# Design review: a minibinder against a C2H2-type domain-containing protein

Target sequence: MLTIDCKDVLSIKNELLVYVADKVAAIPTLKQHQFTLSTFDDDDIIDADLVISAIKEYLDSIDEGKNFAVISNDRKINITSISGRVIERESVEQSEMFTCTHCGFVTRYQVELNVHMRIHYL

Starting binder: NNYELKKILKEQKEKVEKFADENFSDEIKEKAKKLGKDAEEEIKKELSEEEANIALIHFYRRLFEYLKRLKKRLNQ

Folding the sequences together gives this model.
Amino acid sequence: MLTIDCKDVLSIKNELLVYVADKVAAIPTLKQHQFTLSTFDDDDIIDADLVISAIKEYLDSIDEGKNFAVISNDRKINITSISGRVIERESVEQSEMFTCTHCGFVTRYQVELNVHMRIHYL
Amino acid sequence: NNYELKKILKEQKEKVEKFADENFSDEIKEKAKKLGKDAEEEIKKELSEEEANIALIHFYRRLFEYLKRLKKRLNQ
Repeated sequence: MLTIDCKDVLSIKNELLVYVADKVAAIPTLKQHQFTLSTFDDDDIIDADLVISAIKEYLDSIDEGKNFAVISNDRKINITSISGRVIERESVEQSEMFTCTHCGFVTRYQVELNVHMRIHYL
Repeated sequence: NNYELKKILKEQKEKVEKFADENFSDEIKEKAKKLGKDAEEEIKKELSEEEANIALIHFYRRLFEYLKRLKKRLNQ
């Protein structure tokens, strides 16, 4: 399990979660100031360097890559504002999120959650 | 870019189908194929092409991870 602390980037937490979870094929679980990444298989270890790369890639895609440091320590990744930069909520699209009650998978589409849920009953 | 998304989707779907074919009985293989067919139909009906491709990539990645875990449990 890997934790991403989004305290300095709360406005993009949900979008970041979706982007990163997709890149590393992990199961995201959304929390108030952070999200976690896990796998179905306990033998699979999520590579923190891949997650850091995915976070930096997302931040670059919104022209914020130079404004935030992404540093891992002990299975926790912190996204820290270098200059006090705050990403404004109005500059980032906001969407409602749907969460799987079995594994914590998160998506912005009801239909995606519906088809995902069926995997649990295979 | 829809071209890249379609390429990734094809790769993920093929990975699931190959893994299922190689590792499971006809019952599990047919259930996985039906899940994929139903997911494709339902997602494409409601989402744009780009959104549907992304959602289906997520679906097949999750299905692959589930099948890997299922295979590991059956071998124990």

All structures and binding changes here are computed rather than measured, reflecting how a prediction rates each variant's interface.

## Round 1: L47Y/H58Q

L47Y/H58Q ranks far lower than the starting design, which remains the reference. In the reference, the binder's loop residue Leu47 rests against target Tyr109 and Val111, while His58 on helix 3 lies against target Phe105 and hydrogen-bonds to Glu112. The variant cannot be placed reliably on the target, so there are no new contacts to read, and this round cannot separate the two mutations.

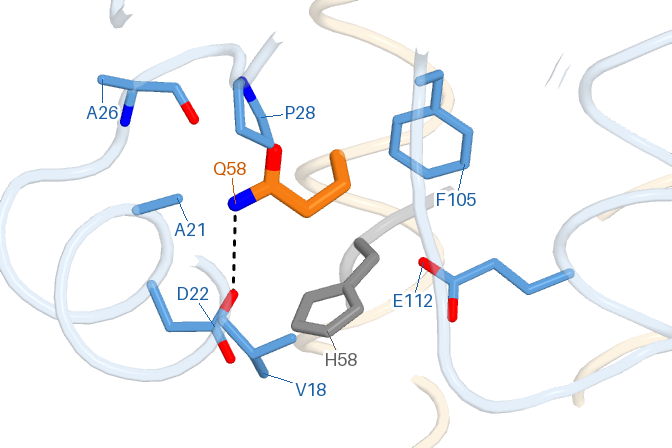
H58Q, with the old side chain in gray, the new one in orange, and target residues including Asp22, Phe105 and Glu112 in blue. The close-ups each come from a single predicted structure, whose polar contacts are dashed; the description keeps to bonds found in a majority of the models.

## Round 2: Q12I

Q12I ranks about level with the reference and is not kept. Gln12, on binder helix 1, has no consistent partner, whereas isoleucine reaches target Phe40. The added hydrophobic contact brings no clear gain in predicted binding.

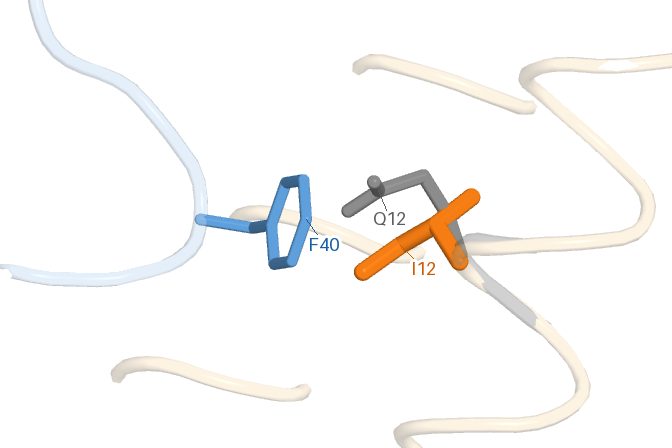
Q12I beside target Phe40, with the old binder overlaid on the new pose.

## Round 3: H58Y/E65V

H58Y/E65V leaves the ranking essentially unchanged, and the reference stands. Binder Tyr58 keeps the contact with target Phe105, adds Ala26, Ile27 and Phe40, and hydrogen-bonds to the Ala26 backbone instead of Glu112. Further along binder helix 3, Val65 loses the glancing contact that Glu65 makes with target Phe40. The gains and losses may simply cancel.

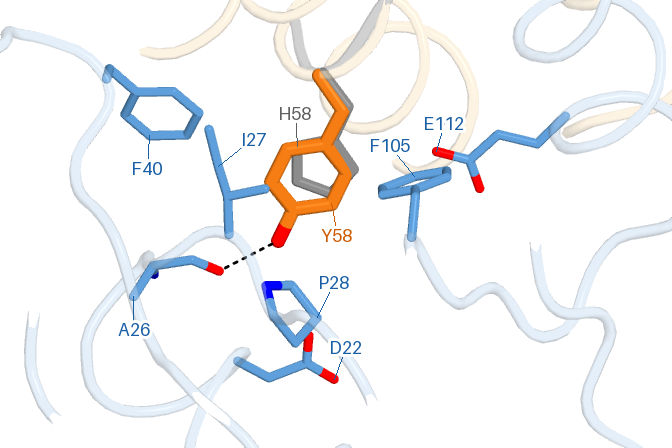
H58Y among target Ala26, Ile27, Phe40, Phe105 and Glu112, with the old binder overlaid on the new pose.

## Round 4: L35W/R61L

With L35W/R61L the design ranks far lower, and both mutations are dropped. In the reference, Leu35 on binder helix 2 sits against target Arg118 and Leu122, and Arg61 on helix 3 only grazes target Ala25. The prediction finds no dependable arrangement for the variant. Tryptophan may be too bulky, or the loss of arginine's charge may matter, but neither change is tested alone.

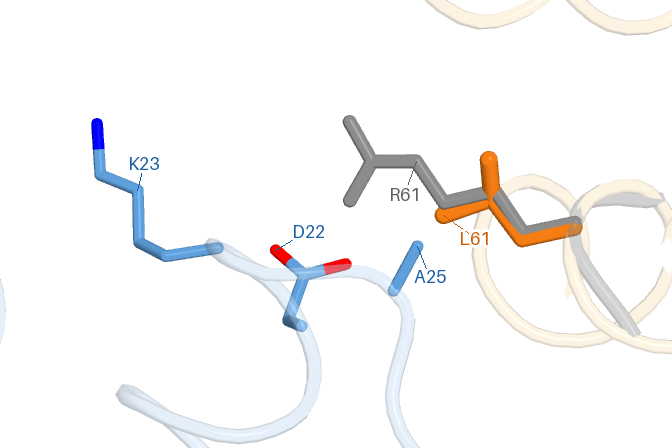
R61L near target Asp22, Lys23 and Ala25, with the variant overlaid on the earlier pose.

## Round 5: L35E/H58Y

L35E/H58Y ranks lower than the reference and is set aside. Binder Glu35 forms a salt bridge with target Arg118 and still touches Leu122. Binder Tyr58 lies against target Ile27, Phe40 and Phe105 without histidine's bond to Glu112, and binder Leu63 loses target Ile119.

Because H58Y is part of a neutral pair in round 3, suspicion falls on L35E. A salt bridge may not repay the cost of putting a charge where leucine provides nonpolar packing.

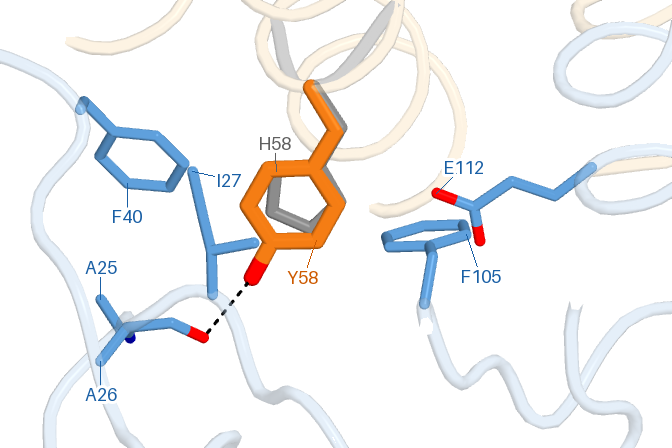
H58Y near target Ile27, Phe40, Phe105 and Glu112, with the old binder overlaid on the new pose.

## Round 6: L47Y

On its own, L47Y ranks far lower, so Leu47 stays. In place of leucine's fit against target Tyr109 and Val111, there is again no trustworthy model of the complex. The binder's loop probably lacks room for a large aromatic ring here. This mutation is enough to account for round 1, which leaves the effect of H58Q unknown.

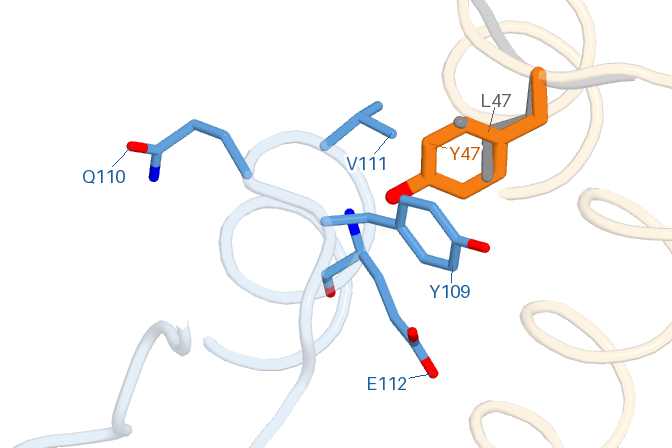
L47Y beside target Tyr109, Gln110, Val111 and Glu112, with the variant overlaid on the earlier pose.

## Round 7: H58R

H58R ranks far higher and becomes the reference. Where histidine hydrogen-bonds to target Glu112, binder Arg58 forms salt bridges with both Glu112 and Asp22. It also keeps target Phe105 and adds Ala25, Ala26 and Ile27. Arginine seems well matched to this site, with a long stem for the nonpolar residues and a positive tip for the acids.

Nearby, binder Ile54 gains target Ala25, binder Arg61 pairs with target Asp44, and binder Arg62 reaches target Ile119. The gain comes despite binder Glu42 and Leu63 losing their packing against target Val115 and Ile119, respectively.

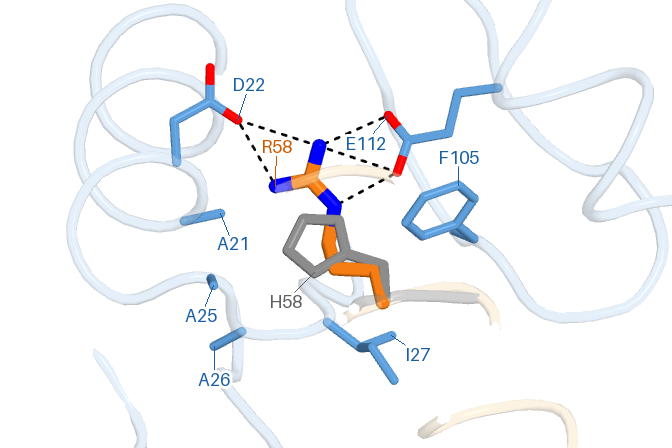
H58R among target Asp22, Ala25, Ile27, Phe105 and Glu112, with the old binder overlaid on the new pose.

## Round 8: K15L/R58F

K15L/R58F ranks far lower than the new reference and is discarded. On binder helix 1, Lys15 forms a salt bridge with target Asp41, whereas Leu15 finds no lasting contact. Binder Phe58 still lies against target Ala26, Ile27 and Phe105 but cannot pair with Asp22 or Glu112, and binder Ile54 and Ile57 both come off target Ala25. Lost charge pairing is the likely cause, though each mutation's share is unknown.

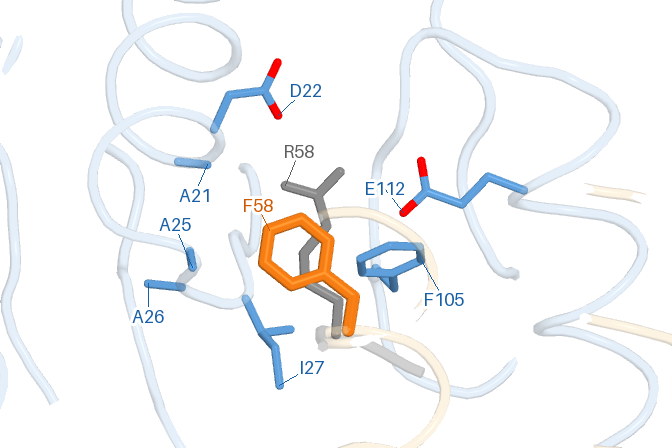
R58F with target Asp22, Ala26, Ile27, Phe105 and Glu112.

## Round 9: L5K/R62H

The pair L5K/R62H ranks higher, and both mutations join the reference. On binder helix 1, Leu5 only brushes target Ala25, while Lys5 settles against it and hydrogen-bonds to the backbone of target Lys23. On helix 3, Arg62 contacts target His116 and Ile119, whereas His62 hydrogen-bonds to His116 and nestles against it and target Ile27, Phe40 and Phe105. Binder Glu42 also regains target Val115.

A compact ring may suit this aromatic neighborhood, but either mutation could be responsible for the gain.

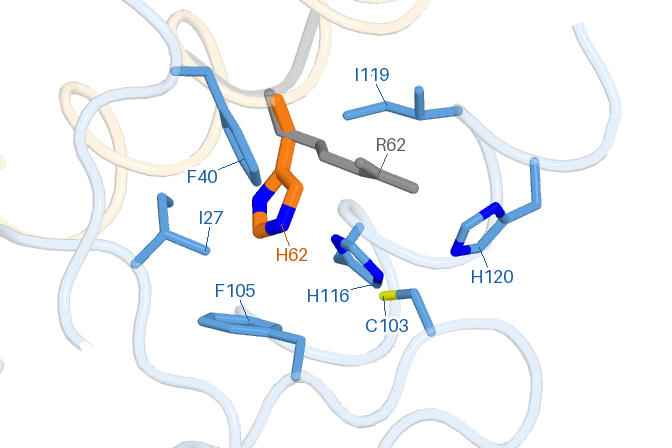
R62H among target Ile27, Phe40, Phe105, His116 and Ile119.

## Round 10: K5F/I43V

K5F/I43V ranks higher and is carried forward as the reference. Binder Phe5 stays against target Ala25 but gives up lysine's hydrogen bond to the Lys23 backbone. On binder helix 2, the shorter Val43 keeps target Val115 and loses Val111. The contacts alone do not explain the improvement. The ring might cover Ala25 better, or valine might fit more easily.

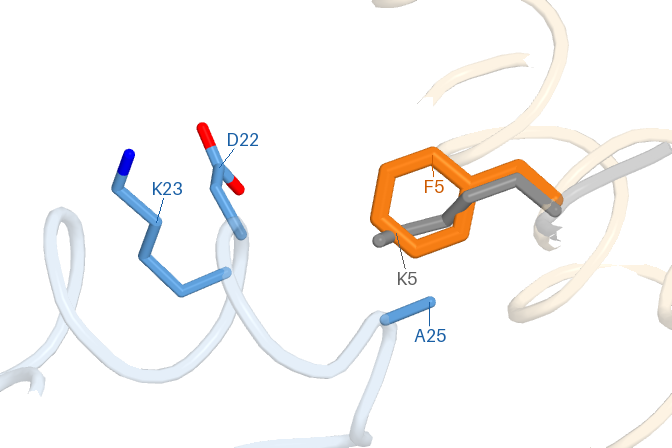
K5F beside target Asp22, Lys23 and Ala25.

## Round 11: F5M/R61K

F5M/R61K ranks far lower, leaving the reference in place. Binder Met5 touches target Ala25, as Phe5 does. Binder Lys61 preserves arginine's salt bridge to target Asp44 and its contact with Ile27, but loses Thr39 and the hydrogen bond to the Ala25 backbone. Binder Arg58 also slips off Ala25.

Arginine's broad, branched tip may do something at position 61 that charge alone cannot, although the loss of the Phe5 ring could also contribute.

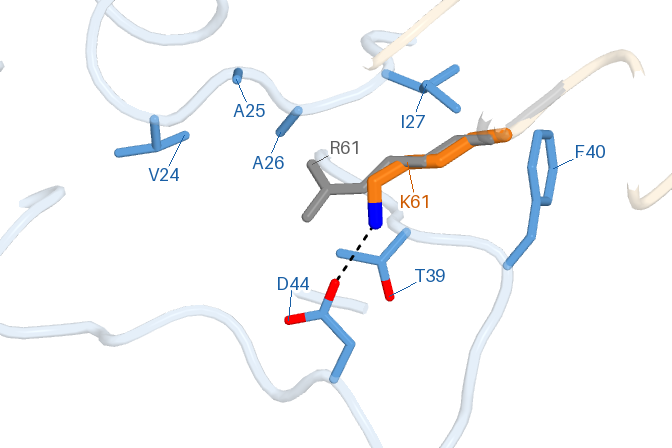
R61K with target Ala25, Ile27, Thr39 and Asp44.

## Round 12: E46A/I57R

The E46A/I57R variant ranks far lower and is not adopted. On binder helix 2, Ala46 retains the contact that Glu46 makes with target Val111. On helix 3, Ile57 rests on target Ala25, but Arg57 lies against target Phe40 instead. Binder Gln12, Arg58 and Arg61 also pick up Phe40, while binder Phe5 and Ile54 leave Ala25 and Ile54 leaves target Asp22.

This pattern suggests that a long, charged residue at 57 shifts the binder off the Ala25 patch, though a cost from E46A cannot be excluded.

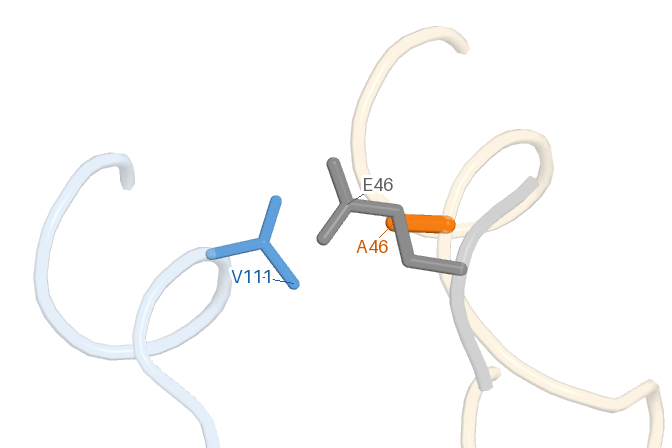
E46A beside target Val111.

## Round 13: L35F

L35F ranks on a par with the reference, so leucine is retained. Binder Phe35 keeps target Arg118 and Ile119 and extends to Leu122. Meanwhile, binder His62 trades target Ile27 and Phe40 for Ile119 and His120, and binder Glu42 loses target Val115. The ring appears to be accommodated by redistributing contacts, with no net benefit.

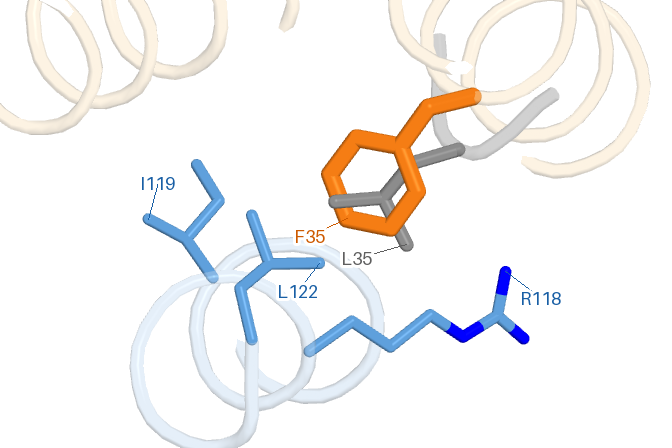
L35F with target Arg118, Ile119 and Leu122.

## Round 14: E65L

The ranking holds steady with E65L, and the reference is unchanged. Binder Leu65 lies against target Phe40 as Glu65 does, while binder His62 loses its hydrogen bond to target His116. The Phe40 contact seems to need neither a charge nor a fully nonpolar side chain.

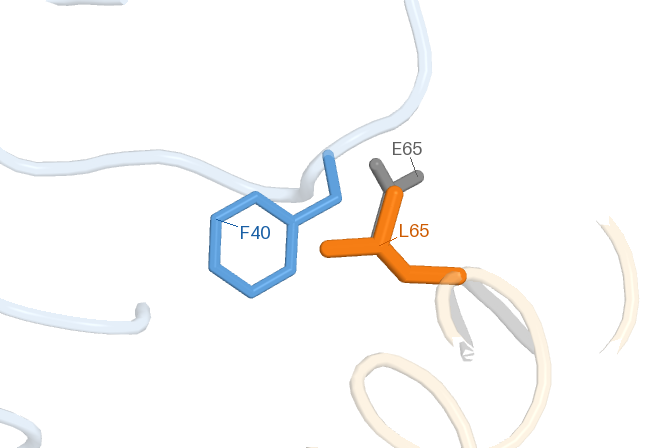
E65L beside target Phe40.

## Round 15: A32S

A32S ranks about the same and is not kept. Alanine and serine at this site on binder helix 2 both just skim target Leu122. The position probably lies too near the edge of the interface for a hydroxyl to matter.

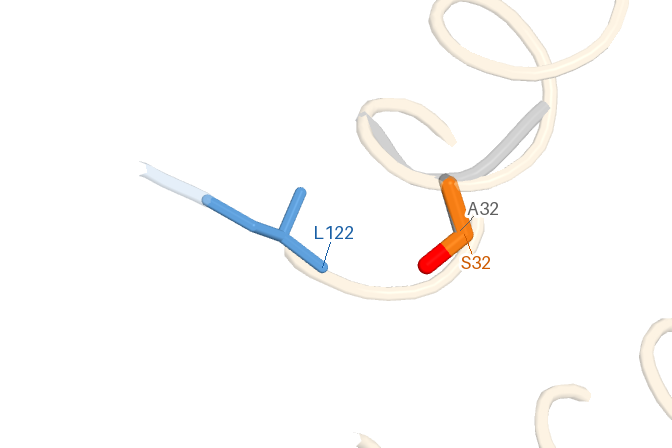
A32S near target Leu122.

## Round 16: I54E

I54E ranks lower, so the reference keeps isoleucine. Ile54, on binder helix 3, lies against target Asp22 and Ala25, whereas Glu54 has no stable partner. Binder Ile57 and Arg58 both lose Ala25, and Arg58 loses its salt bridge to Asp22. On helix 1, Gln12 gains a hydrogen bond to the backbone of target Phe40 and Lys15 pairs with target Asp42, but Glu11 comes close to the like-charged target Asp41.

A plausible reading is that Asp22 repels the new carboxylate, disturbing the packing around Arg58.

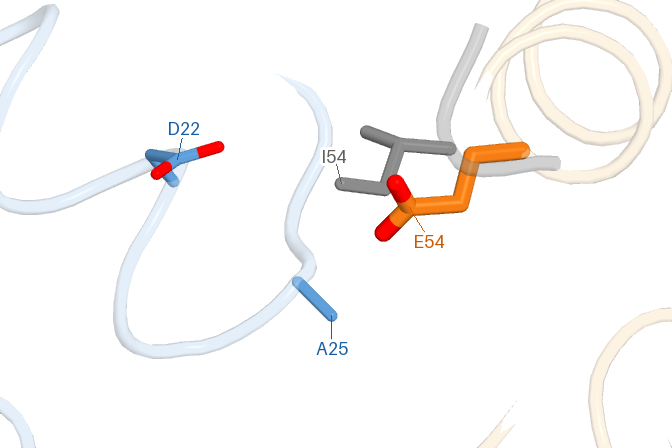
I54E with target Asp22 and Ala25.

## Round 17: R58H

The reversion R58H ranks far lower, and Arg58 stays. Binder His58 touches the same target residues Ala25, Ala26, Ile27 and Phe105, and hydrogen-bonds to Glu112 and the Ala26 backbone. What it lacks are the salt bridges to Asp22 and Glu112. Since the packing partners are preserved, this single mutation points to charge pairing as arginine's main advantage.

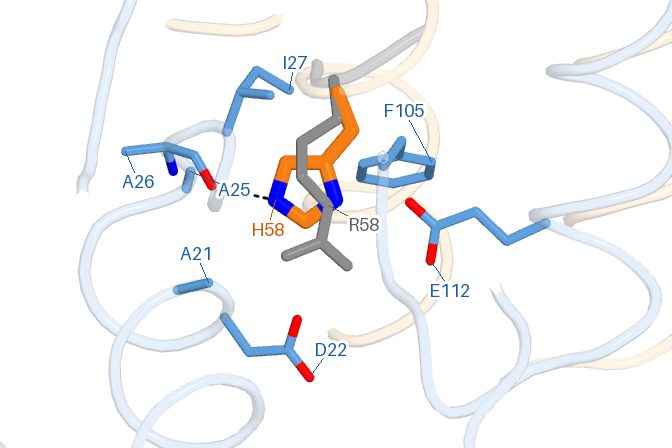
R58H among target Asp22, Ala26, Ile27, Phe105 and Glu112.

## Round 18: Q12Y/H62V

Q12Y/H62V ranks roughly even with the reference, and neither mutation is carried forward. Binder Gln12 hardly reaches target Asp44, while Tyr12 rests on it and hydrogen-bonds to both Asp44 and Asp41. Binder Val62 keeps target Ile27 and His116 and adds Ile119, but gives up Phe40, Phe105 and the hydrogen bond to His116. Binder Leu35 moves from target Ile119 to Leu122. Both mutations may be neutral, or one may offset the other.

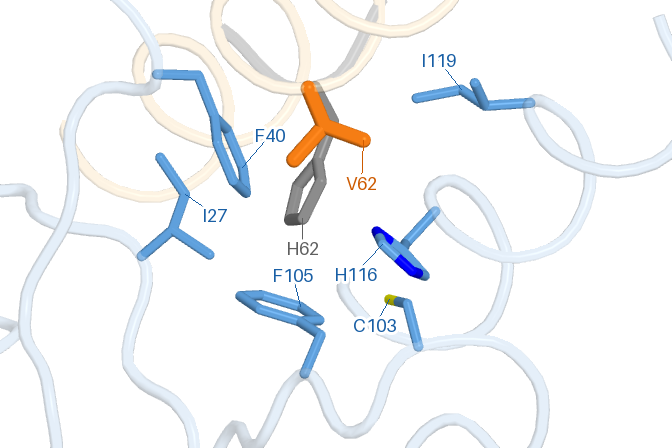
H62V with target Ile27, Phe40, Phe105, His116 and Ile119.

## Round 19: L35M

L35M makes no appreciable difference to the ranking, so the reference stands. Binder Met35 keeps leucine's contacts with target Arg118 and Ile119 and adds Leu122. As with phenylalanine, the site seems to accept another hydrophobic residue without rewarding the extra reach.

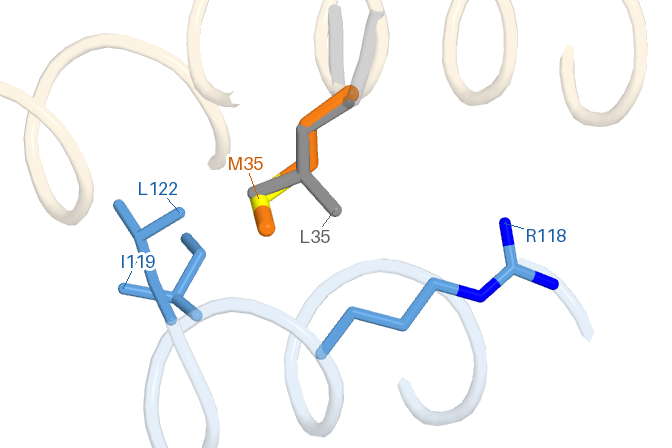
L35M beside target Arg118, Ile119 and Leu122.

## The final design

The best design overall is the reference from round 10. It carries L5F/I43V/H58R/R62H, ranks far higher than the start, and has a confidently predicted interface.

Final binder: NNYEFKKILKEQKEKVEKFADENFSDEIKEKAKKLGKDAEEEVKKELSEEEANIALIRFYRHLFEYLKRLKKRLNQ

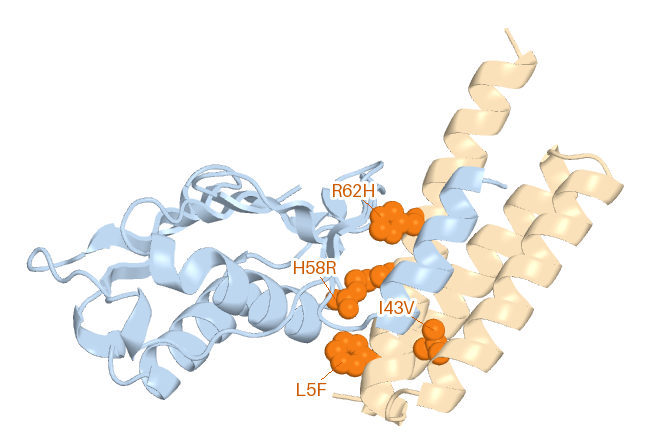
The whole final complex, with the target in pale blue, the binder in pale orange, and side chains that differ from the start as orange spheres.

## What this target wants from a binder

Above all, the predictions favor arginine at binder position 58, where it bridges target Asp22 and Glu112 while lying against Ala25, Ala26, Ile27 and Phe105. Single mutations in both directions support this. They also favor nonpolar cover for target Ala25, supplied by binder Ile54, Ile57 and Phe5, and an arginine at 61 that reaches both target Asp44 and the Ala25 backbone. Of these, only position 54 is tested alone. Support for binder Val43, His62 and Lys15, which pairs with target Asp41, likewise comes from paired mutations.

Along the target's Val111 to Ile119 helix and its flanking loops, the favored design presents a largely hydrophobic face. Binder Leu47 meets target Tyr109 and Val111, and leucine, methionine or phenylalanine serves about equally at 35. Binder Ala39, Phe59, Leu63 and Tyr66 add packing, and Glu42 pairs with target Arg118, though none of these is varied.

The predictions disfavor tyrosine at binder position 47, glutamate at 54 and giving up Arg58. With less certainty, they also count against tryptophan or glutamate at 35, arginine at 57 and replacing Arg61. Positions 12, 32 and 65 appear tolerant of the changes tried, and an added contact does not by itself mean stronger predicted binding.